The target is an Rrf2 family transcriptional regulator from the PVC group, possibly a single domain of it: MTPYGKVAQAAISSTSLLAEHYSATGSQRLNSREIAERRQLSQAIVGKVLTTLSQVGIVTGSPGPGGGYTLARAPRLITLSEVVAPFDRLEDTLMCPFGKGWCGTGPQCPLHQKLDQLRHQVSDFLTKTTLASFQT

The starting binder is a nanobody: QVQLQESGGGLVQPGGSLRLSCAASGTNFRIYPIGWYRQAPGKERELVASIRFTGRTKYAESVEGRFTISRDNVKNTLYLQMNSLKPEDTAMYYCRDLFTFSWGQGTQVTVSS

Predicted structure:
């Protein structure tokens, strides 16, 4: 189990490949098919991910034949949080096991504080980690 | 450090309107989901409305059609337009960053004649 869903996982996997190909003087552009092949992902999912990340300014480029994508800025300037936040409902992750009737809409259960702490730790990890981790 | 500062609360008559504001800093306002919660006396905090970067909104059933959430990415400010206010809307209203789970300090809304 990961702290993020499958679409967000694909976003990290796709942008990590773009980070490996990043150059300040001229990054190699990769299209969704190339990324999907190298990362063993569905081309449809990769295409959706790249379109969304383009809308939020994480990647630049265009879909389709003759198109391709690069990171919009240096990998060290792009956090994992920026990559996953468009796709994840982190607020819905690690839900109380007792559900809405007791914890979600009523008094806090004994696990509330621990689950809240875990959610904060996941957020801290994502906000403090950059795509530069993939450039070694 | 995420900082969320609510304003715009006050006393209003039933049927009236208020617009709440939440000034945000220390967060990625353009990308992170953000929303309004409220806590009426003797009750737990409940989600009122949220908005994602795509513009997709979610509303509590009790406020749908009366409340509108919006945001200004230039000013890093979240808004809640509250129309047709009812006494049961009386609560402390909180802004919350839904990625970092940070809360604002709240602004009081009181609906009474």
């Amino acid at each position: 189990m990961t702290p993020y869903g499958k679409v967000a996982q694909a976003a990290i996997s796709s942008t990590s490949l773009l980070a490996e190909h990043y150059s300040a003087t001229g990054s190699q552009r990769l299209n969704s098919r190339e990324i999907a092949e190298r990362r063993q992902l569905s081309q449809a999912i990769v295409g959706k991910v790249l379109t969304t990340l383009s809308q939020v300014g994480i990647v630049t480029g265009s879909p389709g034949p003759g198109g391709g994508y690069t990171l919009a800025r240096a990998p060290r300037l792009i956090t994992l949080s920026e990559v996953v936040a468009p796709f994840d409902r982190l607020e819905d992750t690690l839900m109380c096991p007792f559900g809405k009737g007791w914890c979600g809409t009523g008094p806090q259960c004994p696990l509330h504080q621990k689950l809240d702490q875990l959610r904060h730790q996941v957020s801290d990890f994502l906000t403090k980690t950059t795509l530069a981790s993939f450039q070694t | 450090q995420v900082q969320l500062q609510e304003s715009g609360g006050g006393l209003v008559q039933p049927g009236g309107s208020l617009r709440l504001s939440c000034a945000a800093s220390g967060t990625n306002f353009r990308i992170y989901p953000i929303g309004w919660y409220r806590q009426a006396p003797g009750k737990e905090r409940e989600l009122v409305a949220s908005i994602r970067f795509t513009g997709r909104t979610k509303y509590a059933e009790s406020v749908e059609g009366r409340f509108t959430i919006s945001r200004d990415n230039v000013k890093n400010t979240l808004y809640l337009q509250m129309n047709s206010l009812k006494p049961e809307d009386t609560a402390m209203y909180y802004c919350r960053d839904l990625f970092t789970f940070s809360w604002g300090q709240g602004t009081q809304v009181t609906v009474s004649s």

The site is mostly helical, with nonpolar target residues (Val56, Ala85, Pro86, Leu90) among polar and charged ones (Ser81, Glu82, Arg89, Glu91, Asp92). Numbering runs sequentially along each chain, without an antibody scheme. All structures and effects described here come from prediction, not experiment. Each mutant is compared with the parent sequence, meaning the best design so far.

The CDR3 mutation F101G weakens the modelled interaction. The binder's Phe101 lies against target Leu90, Glu91, Arg119 and His120, whereas the mutant has no reliable pose. Glycine probably leaves this surface uncovered and loosens the loop.

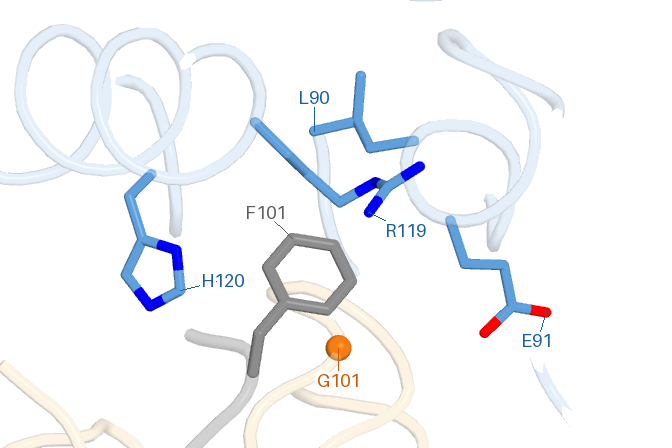
F101G beside target Leu90, Glu91, Arg119 and His120, with the old side chain gray, the new residue orange and the target blue. Here and below, any dashes link polar atoms that lie close in one sampled model; the discussion ignores those that don't recur across predictions.

R96Y+F101K, both in CDR3, underperforms in silico. The binder's Arg96 only grazes target Asp116, while Lys101 replaces a well-packed ring with a positive charge near target Arg119. Either mutation could explain why the model cannot place this mutant confidently.

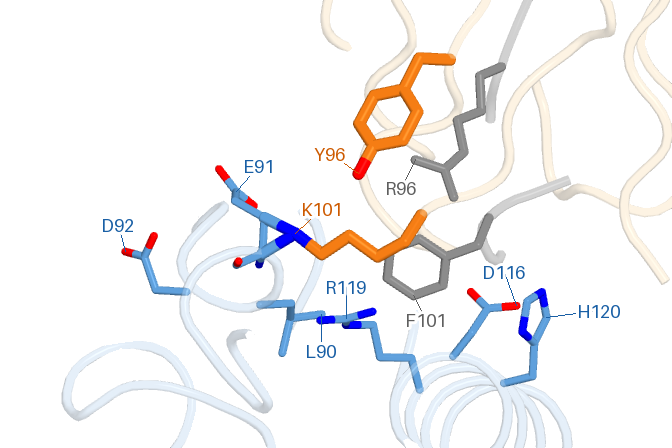
R96Y+F101K with target Leu90, Glu91, Asp92, Asp116, Arg119 and His120.

With R30W+L98V, the modelled interface deteriorates and the pose becomes uncertain. In the parent sequence, Arg30 of CDR1 rests on target Val56 and hydrogen-bonds to its backbone, and Leu98 of CDR3 touches target Glu91. Tryptophan may not reproduce that bond, and valine has less reach than leucine.

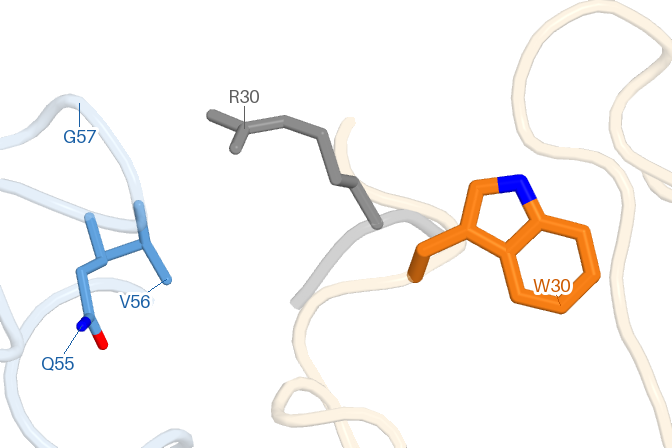
R30W, overlaid on the parent pose, near target Gln55, Val56 and Gly57.

I31L+P33Y in CDR1 is predicted to be harmful. The binder's Ile31 covers target Val56 and Pro86, while its Pro33 just brushes target Glu91. No dependable pose emerges, perhaps because leucine fits differently or because tyrosine adds bulk and removes proline's rigidity.

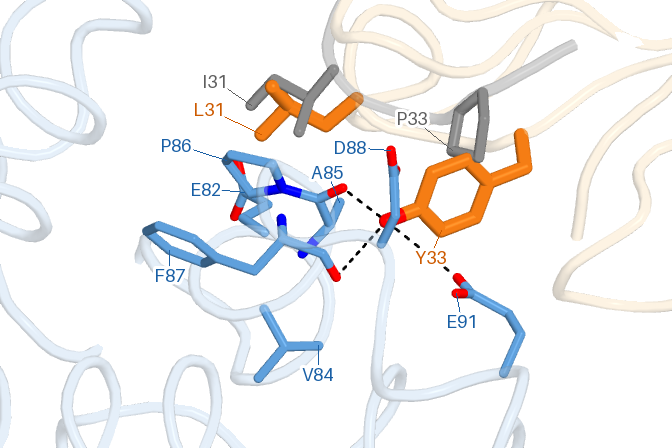
I31L+P33Y with target Glu82, Ala85, Pro86 and Glu91.

Another CDR1 pair, N28I+Y32F, makes the modelled interaction weaker, leaving the binding mode unresolved. The binder's Asn28 is at the edge of target Glu82, and its Tyr32 hydrogen-bonds to target Ser81 while lying against Ala85. Both mutations remove polar groups, so neither can be singled out.

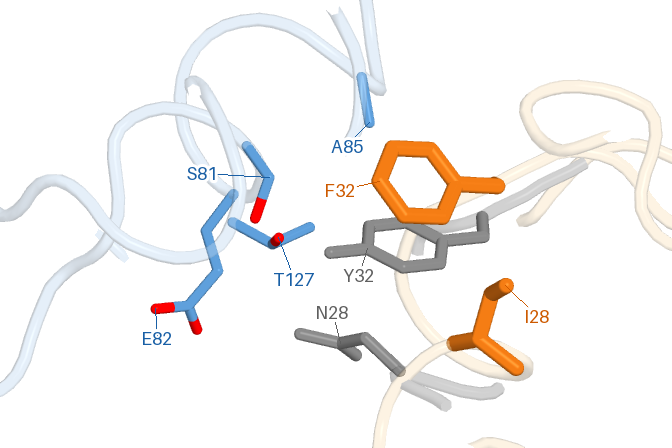
N28I+Y32F, overlaid on the parent pose, with target Ser81, Glu82 and Ala85.

The I31V+Y32L mutant underperforms in silico and cannot be placed with confidence. Both binder side chains shrink, plausibly reducing cover over target Val56, Ala85 and Pro86, and leucine has no hydroxyl to offer target Ser81.

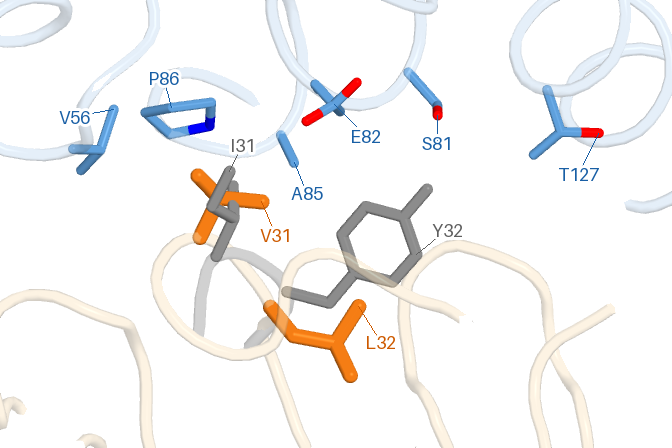
I31V+Y32L with target Val56, Ser81, Ala85 and Pro86.

R30E is predicted to be harmful. Arginine can donate a hydrogen bond to the backbone carbonyl of target Val56, but glutamate cannot. This may be why the pose becomes unreliable, although the charge reversal could also matter.

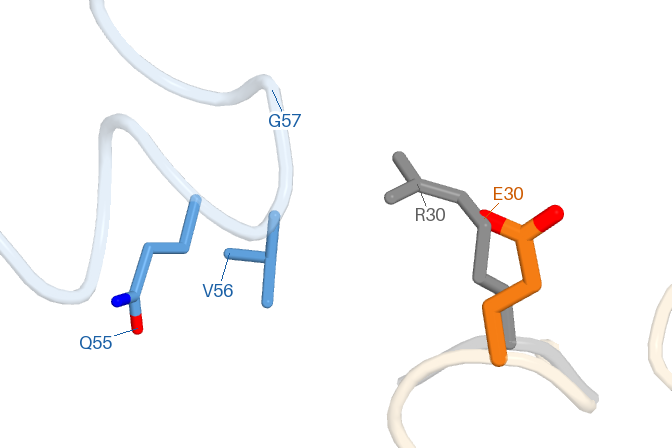
R30E near target Gln55, Val56 and Gly57.

With F53W+K58R+F99Q, the modelled interface improves greatly. In CDR2, Trp53 keeps phenylalanine's contacts with target Thr52, Val56 and Pro86 and adds a hydrogen bond to the Pro86 backbone, something an indole NH makes possible. Arg58 forms a salt bridge with target Asp92, despite lying near target Arg89, where lysine had no steady partner.

In CDR3, Gln99 gives up phenylalanine's contacts with target Val84, Leu126 and Thr127 but hydrogen-bonds to Ser81, still touches Ala85 and Leu90, and keeps the backbone bond to Ser123. The binder's Ile31 and Tyr32 also gain contact with target Ile58 and Glu82, respectively. Credit cannot be divided among the mutations, and all three enter the parent sequence.

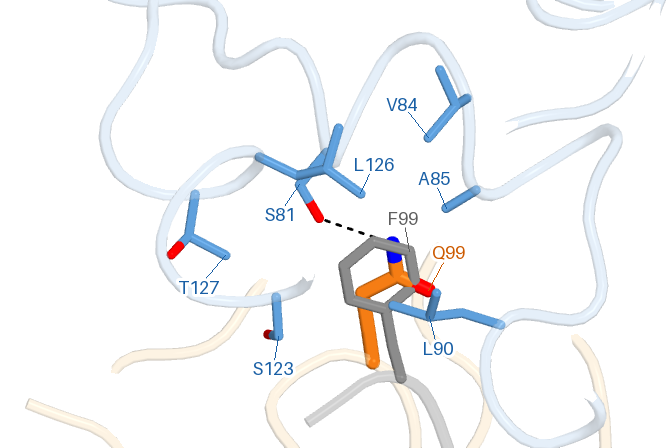
F99Q with target Ser81, Val84, Ala85, Leu90, Ser123, Leu126 and Thr127.

N28S makes the modelled interaction much weaker. The binder's Asn28 now hydrogen-bonds to target Glu82, and serine keeps that bond while also packing against the glutamate. The pose shifts, but the local contacts do not explain the loss.

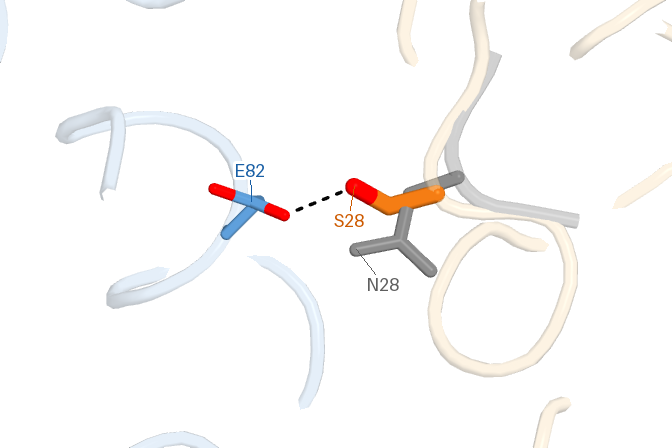
N28S beside target Glu82.

Y32W+Q99I+F101W underperforms by a wide margin in silico, with no trustworthy pose. The mutations remove the binder's tyrosine and glutamine groups that bond to target Ser81, and enlarge the ring facing target Leu90 and His120. Lost hydrogen bonds and crowding are both plausible causes.

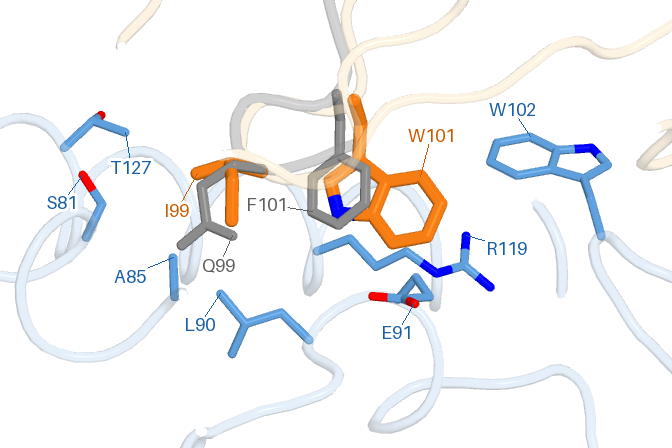
Q99I+F101W with target Ser81, Ala85, Leu90, Glu91 and Arg119.

The modelled interface deteriorates sharply with I31R. The binder's Ile31 sits on target Val56, Ile58 and Pro86, a nonpolar patch that probably cannot accommodate a long, charged side chain. The model finds no convincing arrangement for the mutant.

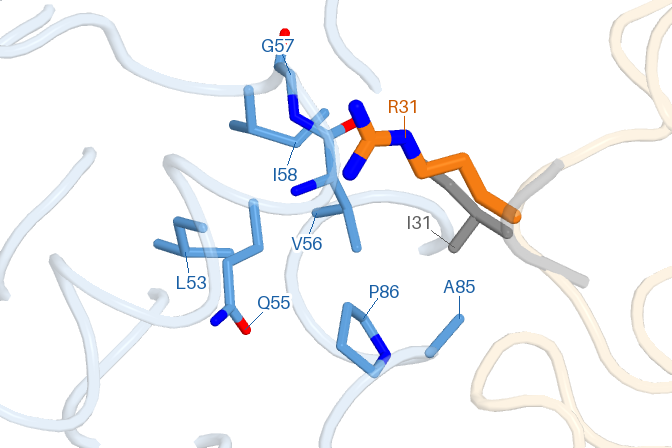
I31R, overlaid on the parent pose, with target Val56, Ile58 and Pro86.

N28I+Q99F is predicted to be very harmful, and its pose is uncertain. Isoleucine cannot keep the side-chain hydrogen bond to target Glu82, nor phenylalanine the one to target Ser81. Since Phe99 was accommodated in the starting binder, the ring is not necessarily the cause.

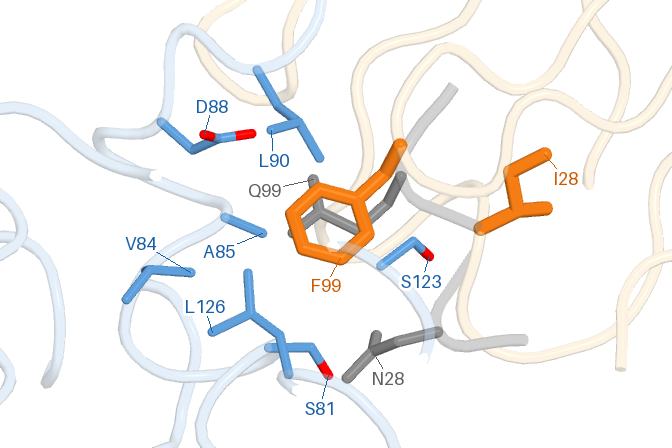
N28I+Q99F with target Ser81, Val84, Ala85 and Leu90.

N28S+Q99M outperforms the parent sequence in silico and replaces it. The binder's Ser28 again bonds to and packs against target Glu82, which the binder's Ile31 now also touches. Met99 trades the hydrogen bond to target Ser81 for packing, while retaining the contacts with Ala85 and Leu90 and the backbone bond to Ser123.

This mutant differs from N28S alone only at position 99, so methionine is strongly favored over glutamine when Ser28 is present. A flexible nonpolar chain probably suits this largely nonpolar spot. Whether Ser28 itself helps remains unknown.

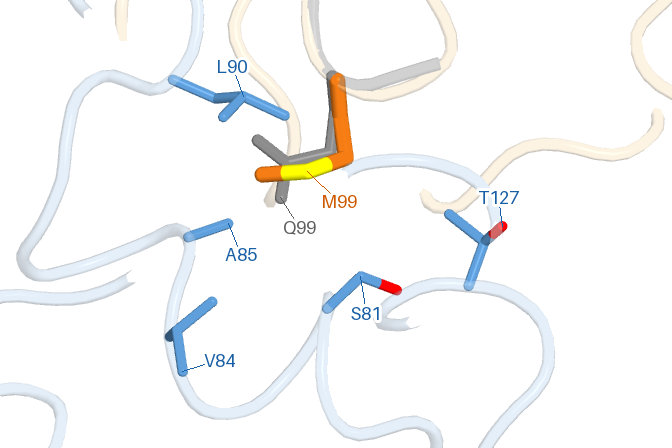
Q99M with target Ser81, Val84, Ala85, Leu90 and Thr127.

The modelled interaction gets stronger with R52D in CDR2. The binder's Arg52 formed a salt bridge with target Glu91 in the starting design, but now presses against the like-charged target Arg89. Asp52 hardly reaches Arg89, which instead packs against the binder's Pro33 and hydrogen-bonds to its Ser50. Relief of repulsion and crowding is the likely explanation, and the mutation is carried forward.

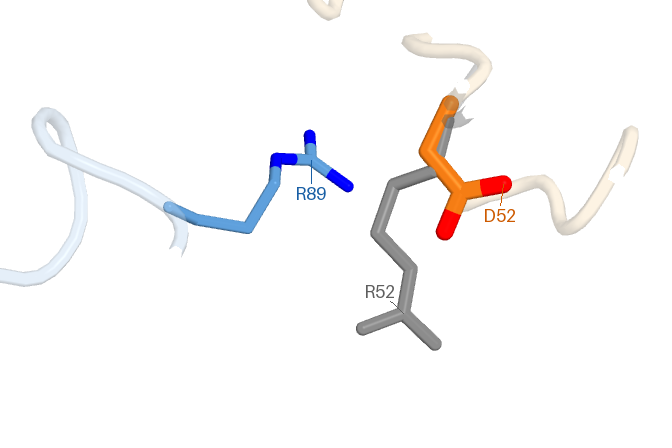
R52D beside target Arg89.

Y32N is predicted to be strongly harmful. The binder's Tyr32 bonds to target Ser81 and covers Ser81, Glu82 and Ala85, whereas asparagine only skims Ala85. The binder's Ile31 also loses target Glu82, and its Met99 loses target Ser81. Gains elsewhere, including a restored bond from binder Arg30 to the target Val56 backbone, do not compensate. Polarity alone apparently cannot replace tyrosine's reach and flat surface.

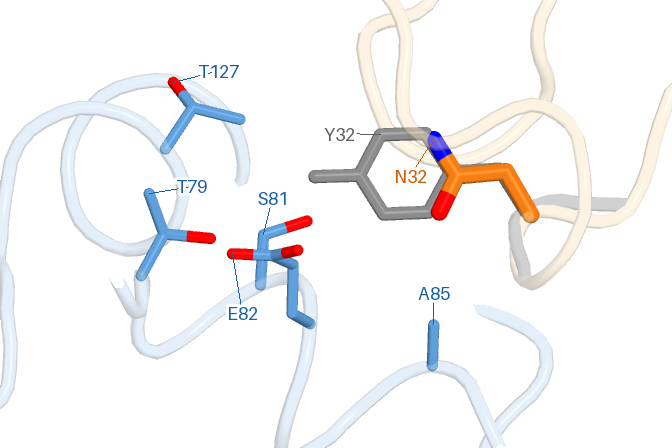
Y32N with target Thr79, Ser81, Glu82, Ala85 and Thr127.

I34M in CDR1 is predicted to be harmless, leaving the modelled interaction about the same. Neither side chain touches the target consistently, which probably explains the tolerance. The binder's Trp53 gains contact with target Gln55, while its framework residue Glu44 loses packing against target Gln108. The parent sequence is retained.

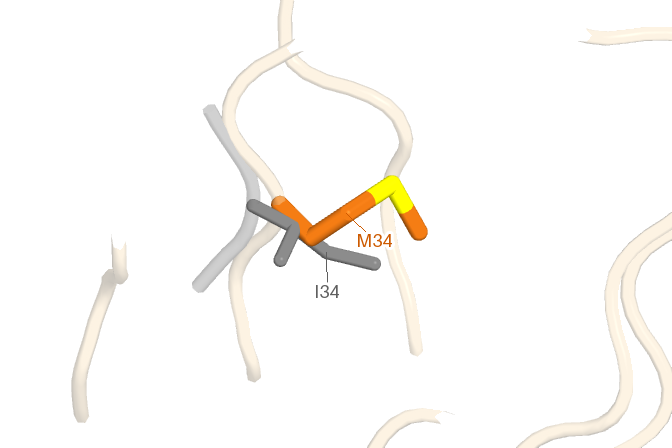
I34M, with no target residue near enough to be drawn.

The best design carries N28S+R52D+F53W+K58R+F99M, has a confidently modelled interface and far outperforms the starting binder in silico: QVQLQESGGGLVQPGGSLRLSCAASGTSFRIYPIGWYRQAPGKERELVASIDWTGRTRYAESVEGRFTISRDNVKNTLYLQMNSLKPEDTAMYYCRDLMTFSWGQGTQVTVSS

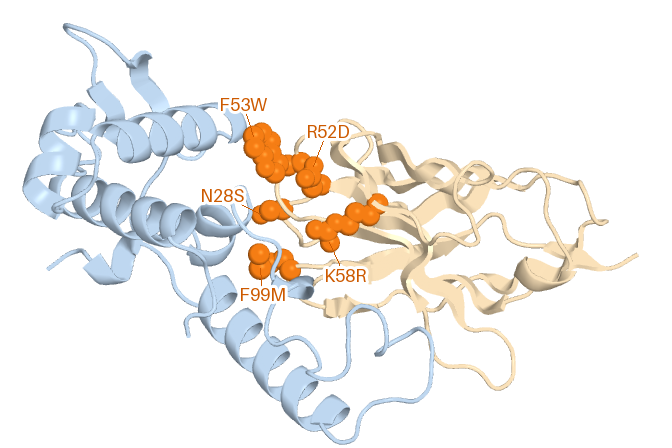
The final complex, with the target pale blue, the binder pale orange and the mutated side chains as orange spheres.

For this target, the predictions favor a nonpolar side chain at binder position 31, over target Val56 and Pro86, and tyrosine at 32, reaching target Ser81. They favor flexible, nonpolar methionine at 99, against target Ala85 and Leu90, and phenylalanine at 101, between target Leu90 and His120. Trp53 on target Pro86 and Arg58 paired with target Asp92 belong to the preferred interface, although neither was tested alone. Binder position 28 offers a hydrogen bond to target Glu82, with serine favored only in combination with Met99. At binder position 52, a short acidic residue that leaves room for target Arg89 is preferred to arginine.

The predictions argue against arginine at binder position 31 and against stripping the rings from 32 or 101. They also disfavor glutamate at 30, at least in the starting binder, although Arg30 is not among the final contacts.